Q: The target is a bacterial protein of the nuclear transport factor 2 family: MLPEQQYCHVERRINRRMALTPEQISDRIEIEDVLTLYCYAVDDREWDVYRGLFTHDAVIDDRATGGIQSGVEEHIQYLRGALSKVVLSQHAISTARIDLSGDAAQVRAHCSCPMLMKLGEGKDHVFFQGLWYRNSLVRSHEGWKISRLVEEGYWTYNMPPNFTF

The starting design is a 79-residue minibinder: GKATAEEIIAYASDLIKSFKLSPETRQALKFFQKSVRQNGPNPKPIYQFFFFFFSPEDLDDPDDKAAIEALREFLRANR

This is the structural model for those sequences.
């Protein structure tokens, strides 16, 4: 019996330089649009749009940045709290590797995100967070949707100095 | 000595019981407890990001402020 990973293995990148089919082109564009909509949904706090990007049973895993692993509804409530002091964020998902296999896809992409917060006395503070997003997506009758989102690695720049461990 | 995940979670529960927390701060502490349960007691990202977003210096409610400061002091003392 083949391991599940081999059974669901998406062909690693188009480094074999084969021409994409029209369906593969459409799939890649739609998948990139899902990632773009994720960025705008979270940045604009459009939680109905955010919810619609995921399958009903999706898992979101933000543990790499100190968050939680949860389903979509609980994760929205987590993000509402975590972003409550963030005035602006600009998630930029880019440099996406899309491994497409029929009705399934695996994506690993860069994410960098400057954030603006108000500190005490209304003082503006900008910091940066960067990481990778690993997404598993499935094609459904409603389009491509995320079934699993995992944060991997991270870096930060210009975090406020007001707590030390 | 280092606090265990169970001790940290219990301390946060005591703070939730002891202070009149805003709904937002109460929910933040509950998510903090879940993160500690899933990640263990001492990964730097948990403490860095939690206190970054919920810094006592930037909270307005006195009970919220006191509870989050007490948590920070507890964690510093038990590292």
């Amino acid at each position: 019996m083949l391991p599940e990973q081999q059974y669901c293995h998406v062909e690693r990148r188009i480094n074999r330089r084969m021409a994409l089919t029209p369906e593969q082109i459409s799939d890649r564009i739609e998948i990139e649009d899902v990632l773009t909509l994720y960025c705008y949904a979270v940045d604009d706090r459009e939680w109905d749009v955010y919810r619609g990007l995921f399958t009903h049973d999706a898992v979101i895993d933000d543990r790499a940045t100190g968050g939680i692993q949860s389903g979509v509804e609980e994760h929205i409530q987590y993000l509402r709290g975590a972003l409550s002091k963030v005035v602006l964020s600009q998630h930029a998902i880019s440099t996406a590797r899309i491994d497409l296999s029929g009705d399934a896809a695996q994506v690993r992409a860069h994410c960098s995100c400057p954030m603006l917060m108000k500190l005490g006395e209304g003082k503006d503070h900008v910091f940066f967070q960067g990481l990778w997003y690993r997404n598993s997506l499935v094609r459904s009758h409603e389009g491509w949707k995320i079934s699993r989102l995992v944060e991997e690695g991270y870096w930060t720049y210009n975090m406020p100095p007001n707590f030390t461990f | 000595g280092k606090a265990t995940a169970e001790e940290i979670i219990a301390y946060a529960s005591d703070l939730i019981k002891s202070f009149k927390l805003s709904p937002e701060t109460r929910q933040a502490l509950k998510f903090f407890q879940k993160s500690v349960r899933q990640n263990g007691p001492n990964p730097k990202p948990i403490y860095q990001f939690f206190f970054f977003f919920f810094s006592p210096e930037d909270l307005d409610d006195p009970d919220d402020k006191a509870a989050i400061e007490a948590l920070r002091e507890f964690l510093r003392a038990n590292r």

How does it sit?

A: Every structure and outcome here is a model's prediction, plausible but untested by experiment. The binder's helix 2 lies along the target's R63–Q69 loop and the helix bearing E74, Q77 and Y78. Its aromatic helix 3 meets target strand residues, including M117 and F127, and the tail from M159 to F165. Substitutions are all in the binder, and each step is compared with the template, the best design so far.

Q: The first step is N39M. In helix 2, N39 rests against the target's R63. What happens?

A: The variant scores far below the template and has no reliable pose. A short polar side chain may suit this loop edge better than a long, greasy one.

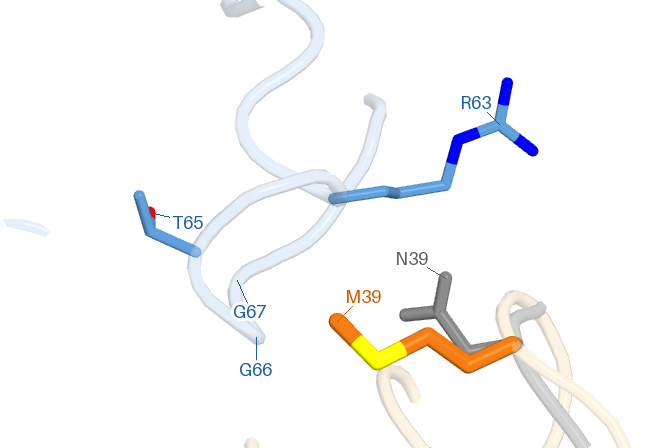
N39M, overlaid on the earlier pose near target R63 and T65–G67, with the old side chain gray, the new one orange and target residues blue. Here and below, any dashes link polar atoms that lie close in one sampled model; only those that persist from model to model count as bonds in the text.

Q: What about P45W, in helix 3, where the proline touches the target's T65 and Y154?

A: It underperforms in silico, and its placement becomes uncertain. The bulky, rigid indole may not fit beside the target loop.

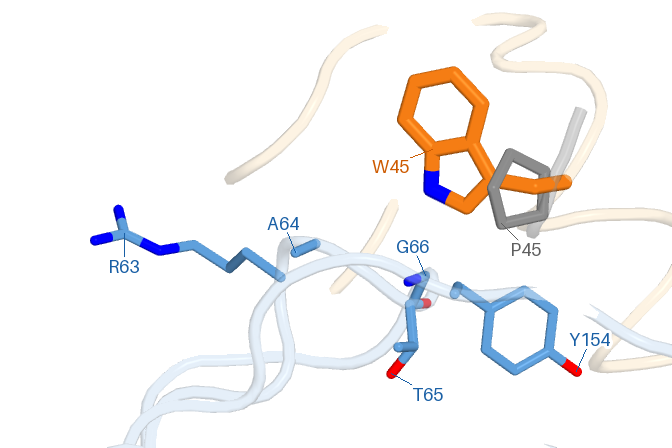
P45W beside target R63–G66 and Y154.

Q: Y47, also in helix 3, leans on the target's F165. How does Y47W fare?

A: Far below the template, with no dependable binding arrangement. A larger ring system might crowd the target's tail.

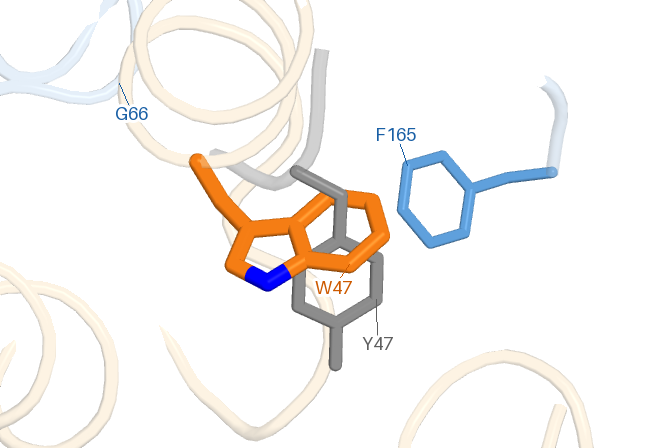
Y47W, overlaid on the earlier pose, with target G66 and F165.

Q: Next is F31L+F52Y. F31, in helix 2, contacts the target's I68, E74, Q77 and Y78; F52, in helix 3, meets its M117, F127, M159, P160 and F163.

A: The pair underperforms badly in silico, leaving the pose unresolved. Leucine removes a broad ring, while tyrosine brings a hydroxyl into hydrophobic surroundings. Either or both could be responsible.

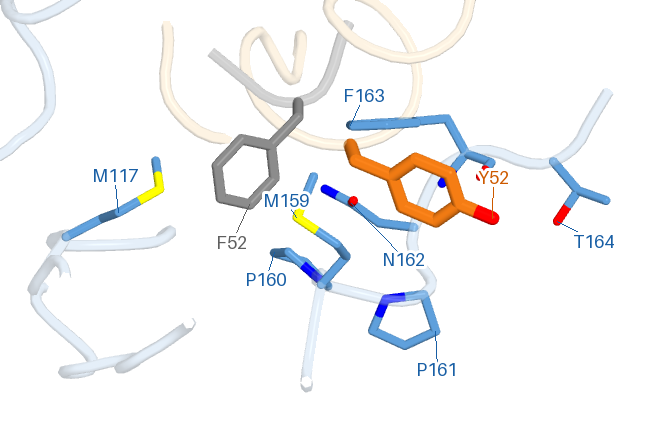
F52Y, overlaid on the earlier pose, near target M117 and M159–T164.

Q: And P45K+D58H? P45 sits against the target's T65 and Y154, while D58, in the loop after helix 3, touches target L119 and hydrogen-bonds to the backbone of G120.

A: This scores above the template and replaces it. K45 hydrogen-bonds to the target backbone at R63 and lies against G66; H58 keeps the L119 contact but not the hydrogen bond. The binder's Q38 gains target I68, while its Q48 loses M159 and its F49 loses Y154 and T156. A slender, flexible lysine may reach the loop backbone where tryptophan cannot fit, though neither substitution can be credited alone.

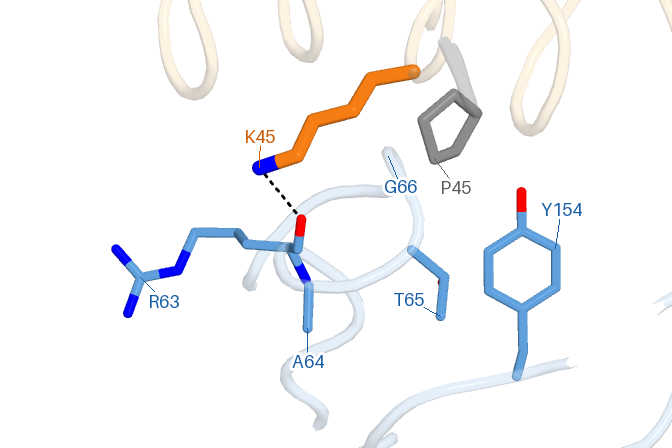
P45K with target R63–G66 and Y154.

Q: In helix 2, K34 contacts the target's I68 and E74, forming a salt bridge with the latter. What does K34R do?

A: It scores below the template. Arginine retains the salt bridge and the I68 contact, but no longer nestles against E74. Elsewhere, binder F51 loses target F165, and binder F52 loses P160. Side-chain shape seems to matter here as well as charge.

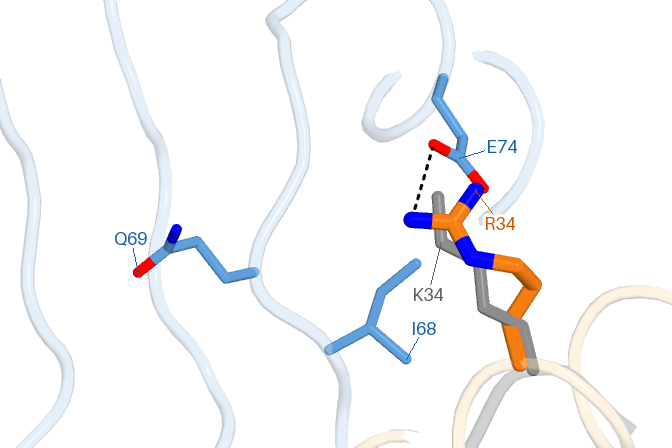
K34R near target I68, Q69 and E74.

Q: What of F51R, replacing a helix 3 ring that touches the target's F165?

A: It falls far below the template, and no trustworthy pose emerges. Trading an aromatic ring for a charge probably disrupts packing with the hydrophobic tail.

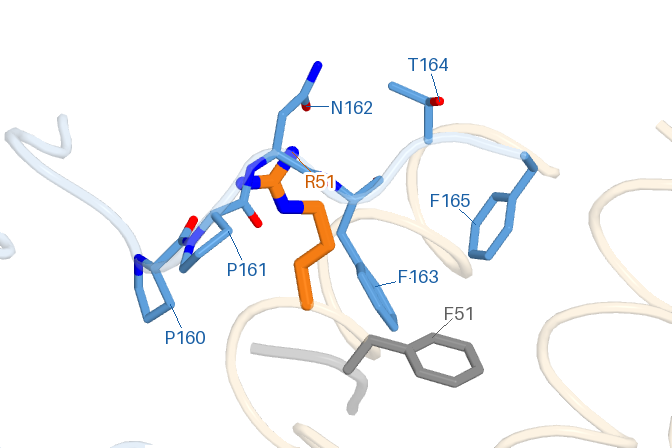
F51R, overlaid on the earlier pose, alongside target P160–F165.

Q: F31N changes the ring that lies among the target's I68, E74, Q77 and Y78. How does it compare?

A: It underperforms in silico by a wide margin, without a settled pose. Small, polar asparagine presumably cannot cover the surface that phenylalanine does.

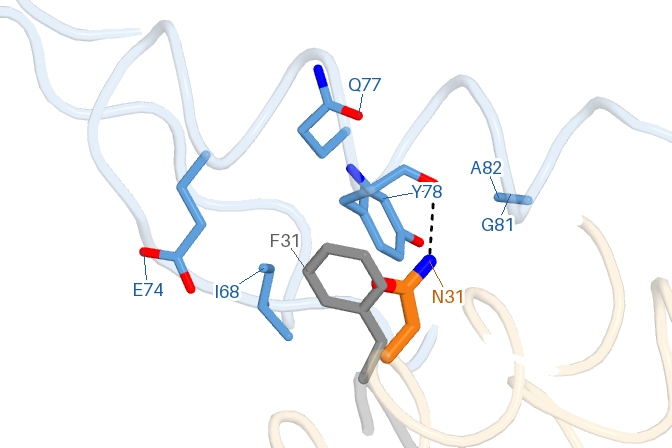
F31N with target I68, E74, Q77, Y78, G81 and A82.

Q: And F31K, at that same site beside the target's E74?

A: It scores far below the template, with no convincing placement. Lysine could in principle pair with E74, but this patch appears to call for a broad nonpolar face.

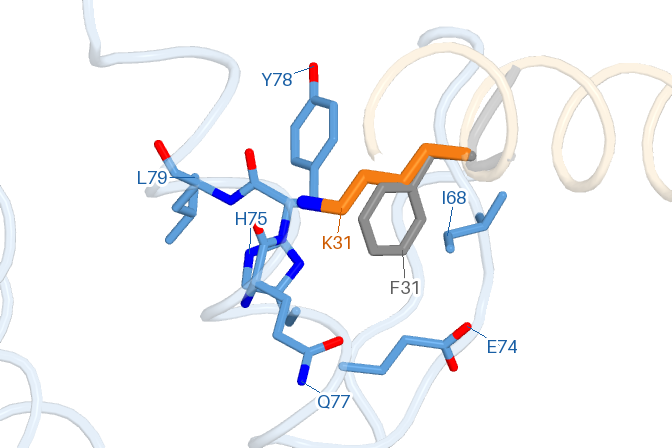
F31K, overlaid on the earlier pose, near target I68, E74, H75 and Q77–L79.

Q: In the current template, Y47 contacts the target's F163. What happens with Y47R?

A: It greatly outperforms the template in silico and is carried forward. R47 itself only grazes F163 and F165, but the pose shifts. The binder's K44, F50 and F51 gain contacts with target Y154, F163 and M159, respectively. Meanwhile its F31 loses E74, Q38 loses I68 and F51 loses F165. Given the tryptophan result, shedding a bulky ring here may let helix 3 settle differently; the arginine's own contacts hardly explain the gain.

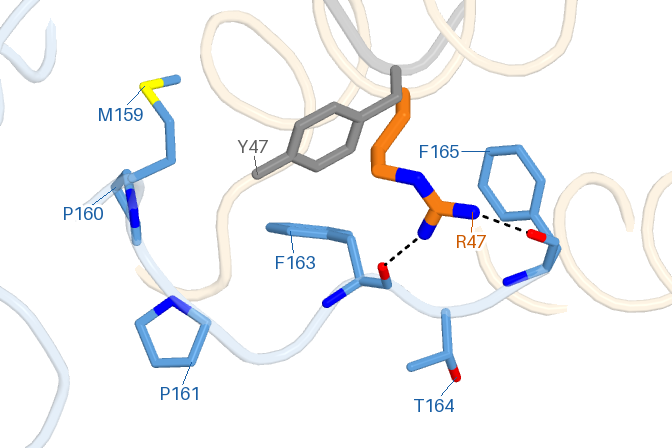
Y47R beside target M159–P161 and F163–F165.

Q: Now I16L+R79Q. Neither I16, in helix 1, nor R79, at the binder's end, has a lasting target contact.

A: The pair scores about level with the template, which stays. L16 remains off the interface, and Q79 reaches the target's F165, a peripheral contact that seems to add little.

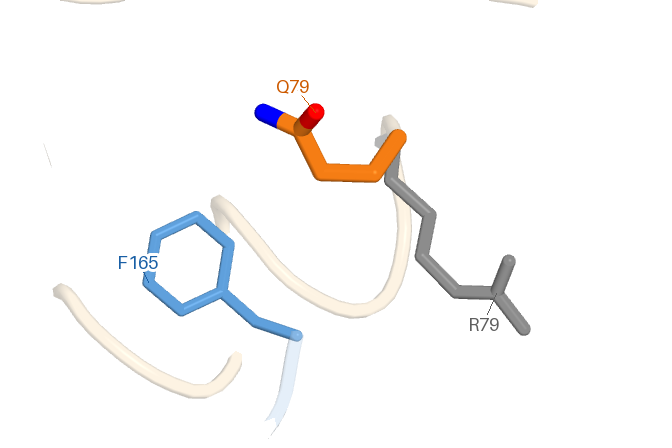
R79Q with target F165.

Q: S18, in helix 1, also makes no consistent contact. What does S18D change?

A: The score hardly moves, so the template is kept. D18 stays clear of the target, although binder H58 picks up target M117. The new charge is probably too remote to matter.

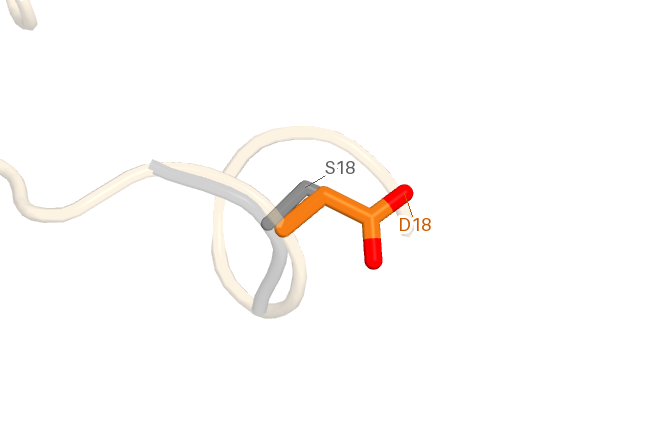
S18D, with no target residue near enough to draw.

Q: How about S55G, where the loop serine just brushes the target's F163?

A: It ties roughly with the template and is not adopted. G55 has no steady contact. Binder F31 regains target E74, while binder F50 and R72 lose F163, and R76 loses its hydrogen bond to the backbone of T164. The serine side chain appears dispensable.

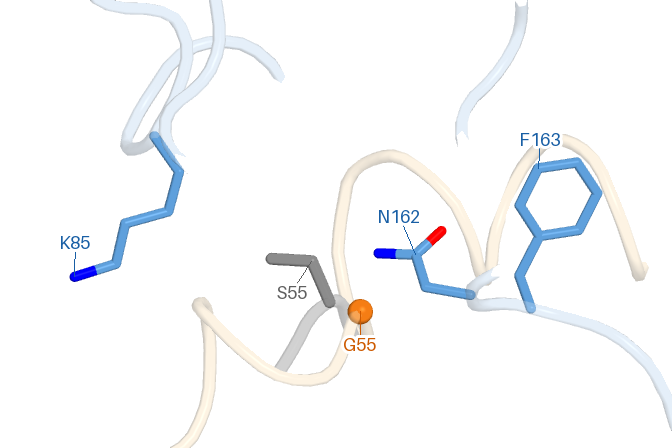
S55G near target K85, N162 and F163.

Q: F50H+F51Y alters adjacent rings in helix 3. F50 touches the target's F163 and F165, and F51 its M159 and P160.

A: This scores on a par with the template, which remains. H50 keeps only F163, while Y51 keeps both partners. The binder's P43, F52 and L75 gain target F165, Q129 and F163, respectively, and its R76 loses F165. More polar rings seem tolerable in this pose, perhaps because they retain the flat face that arginine at 51 could not match.

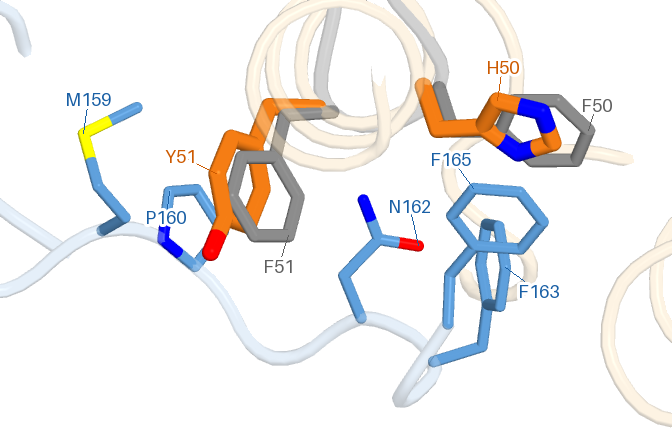
F50H+F51Y with target M159, P160, N162, F163 and F165.

Q: What about F31L+N39L? F31 now contacts the target's I68, Q77 and Y78; N39 touches its R63 and hydrogen-bonds to the backbone of G67.

A: The combination scores far below the template and yields no credible pose. Leucine offers less surface at 31 and no side-chain hydrogen bond at 39. Both ideas fit earlier steps, but their shares cannot be separated.

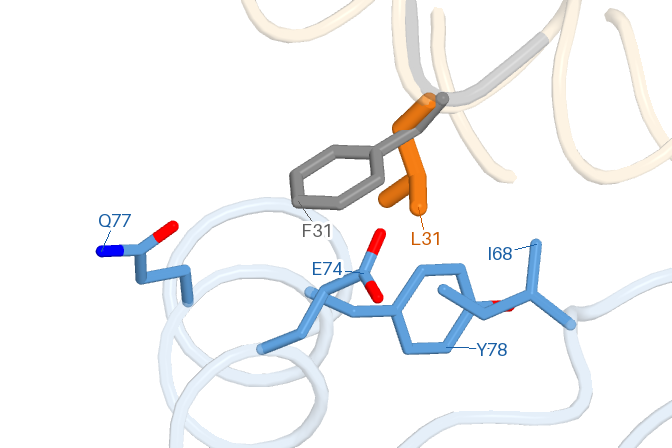
F31L, overlaid on the earlier pose, with target I68, E74, Q77 and Y78.

Q: And E57D+R72L? Loop residue E57 contacts the target's K85, K118 and L119, with hydrogen bonds involving the backbone at K85 and G120. R72, in helix 4, lies against target F163 and F165.

A: It scores much the same as the template and is not kept. D57 retains only L119, while L72 keeps both phenylalanines. Nonpolar contact may suffice at 72, and E57's network is either nonessential or offset by the leucine.

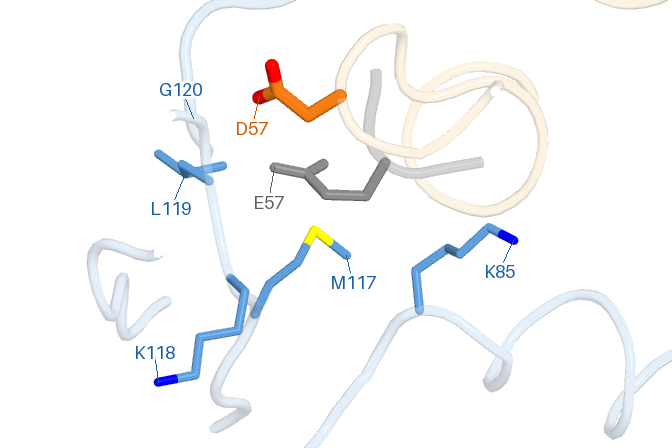
E57D near target K85 and M117–G120.

Q: Which design comes out best?

A: The one carrying P45K+Y47R+D58H, which scores far above the start and has a confidently predicted interface: GKATAEEIIAYASDLIKSFKLSPETRQALKFFQKSVRQNGPNPKKIRQFFFFFFSPEHLDDPDDKAAIEALREFLRANR

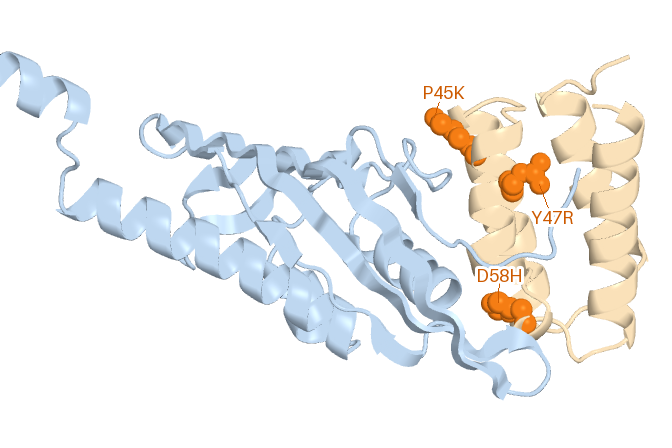
The whole final complex, target pale blue and binder pale orange, with side chains that differ from the start as orange spheres.

Q: What does this target want from a binder?

A: In helix 2, the predictions favor phenylalanine at 31 against the target's I68, Q77 and Y78, lysine at 34 paired with E74, and asparagine at 39 bonding to the G67 backbone. Binder S35 and Q38 also hydrogen-bond to that loop's backbone, though neither is varied.

In helix 3, they favor arginine at 47 and, together with histidine at 58, lysine at 45. Rings at 50 and 51 cover the target's hydrophobic tail, helped by helix 4, and can be somewhat polar. Binder F52 and F53 fill the patch around target A82, with F52 reaching V86, M115 and F127, though neither is tested alone.

The predictions argue against tryptophan at 45 or 47, arginine at 34 or 51, asparagine or lysine at 31, and methionine at 39. Leucine at 31 or 39 and tyrosine at 52 are suspect, but appear only in pairs. The substitutions tried at 16, 18, 55, 57, 72 and 79 make little predicted difference.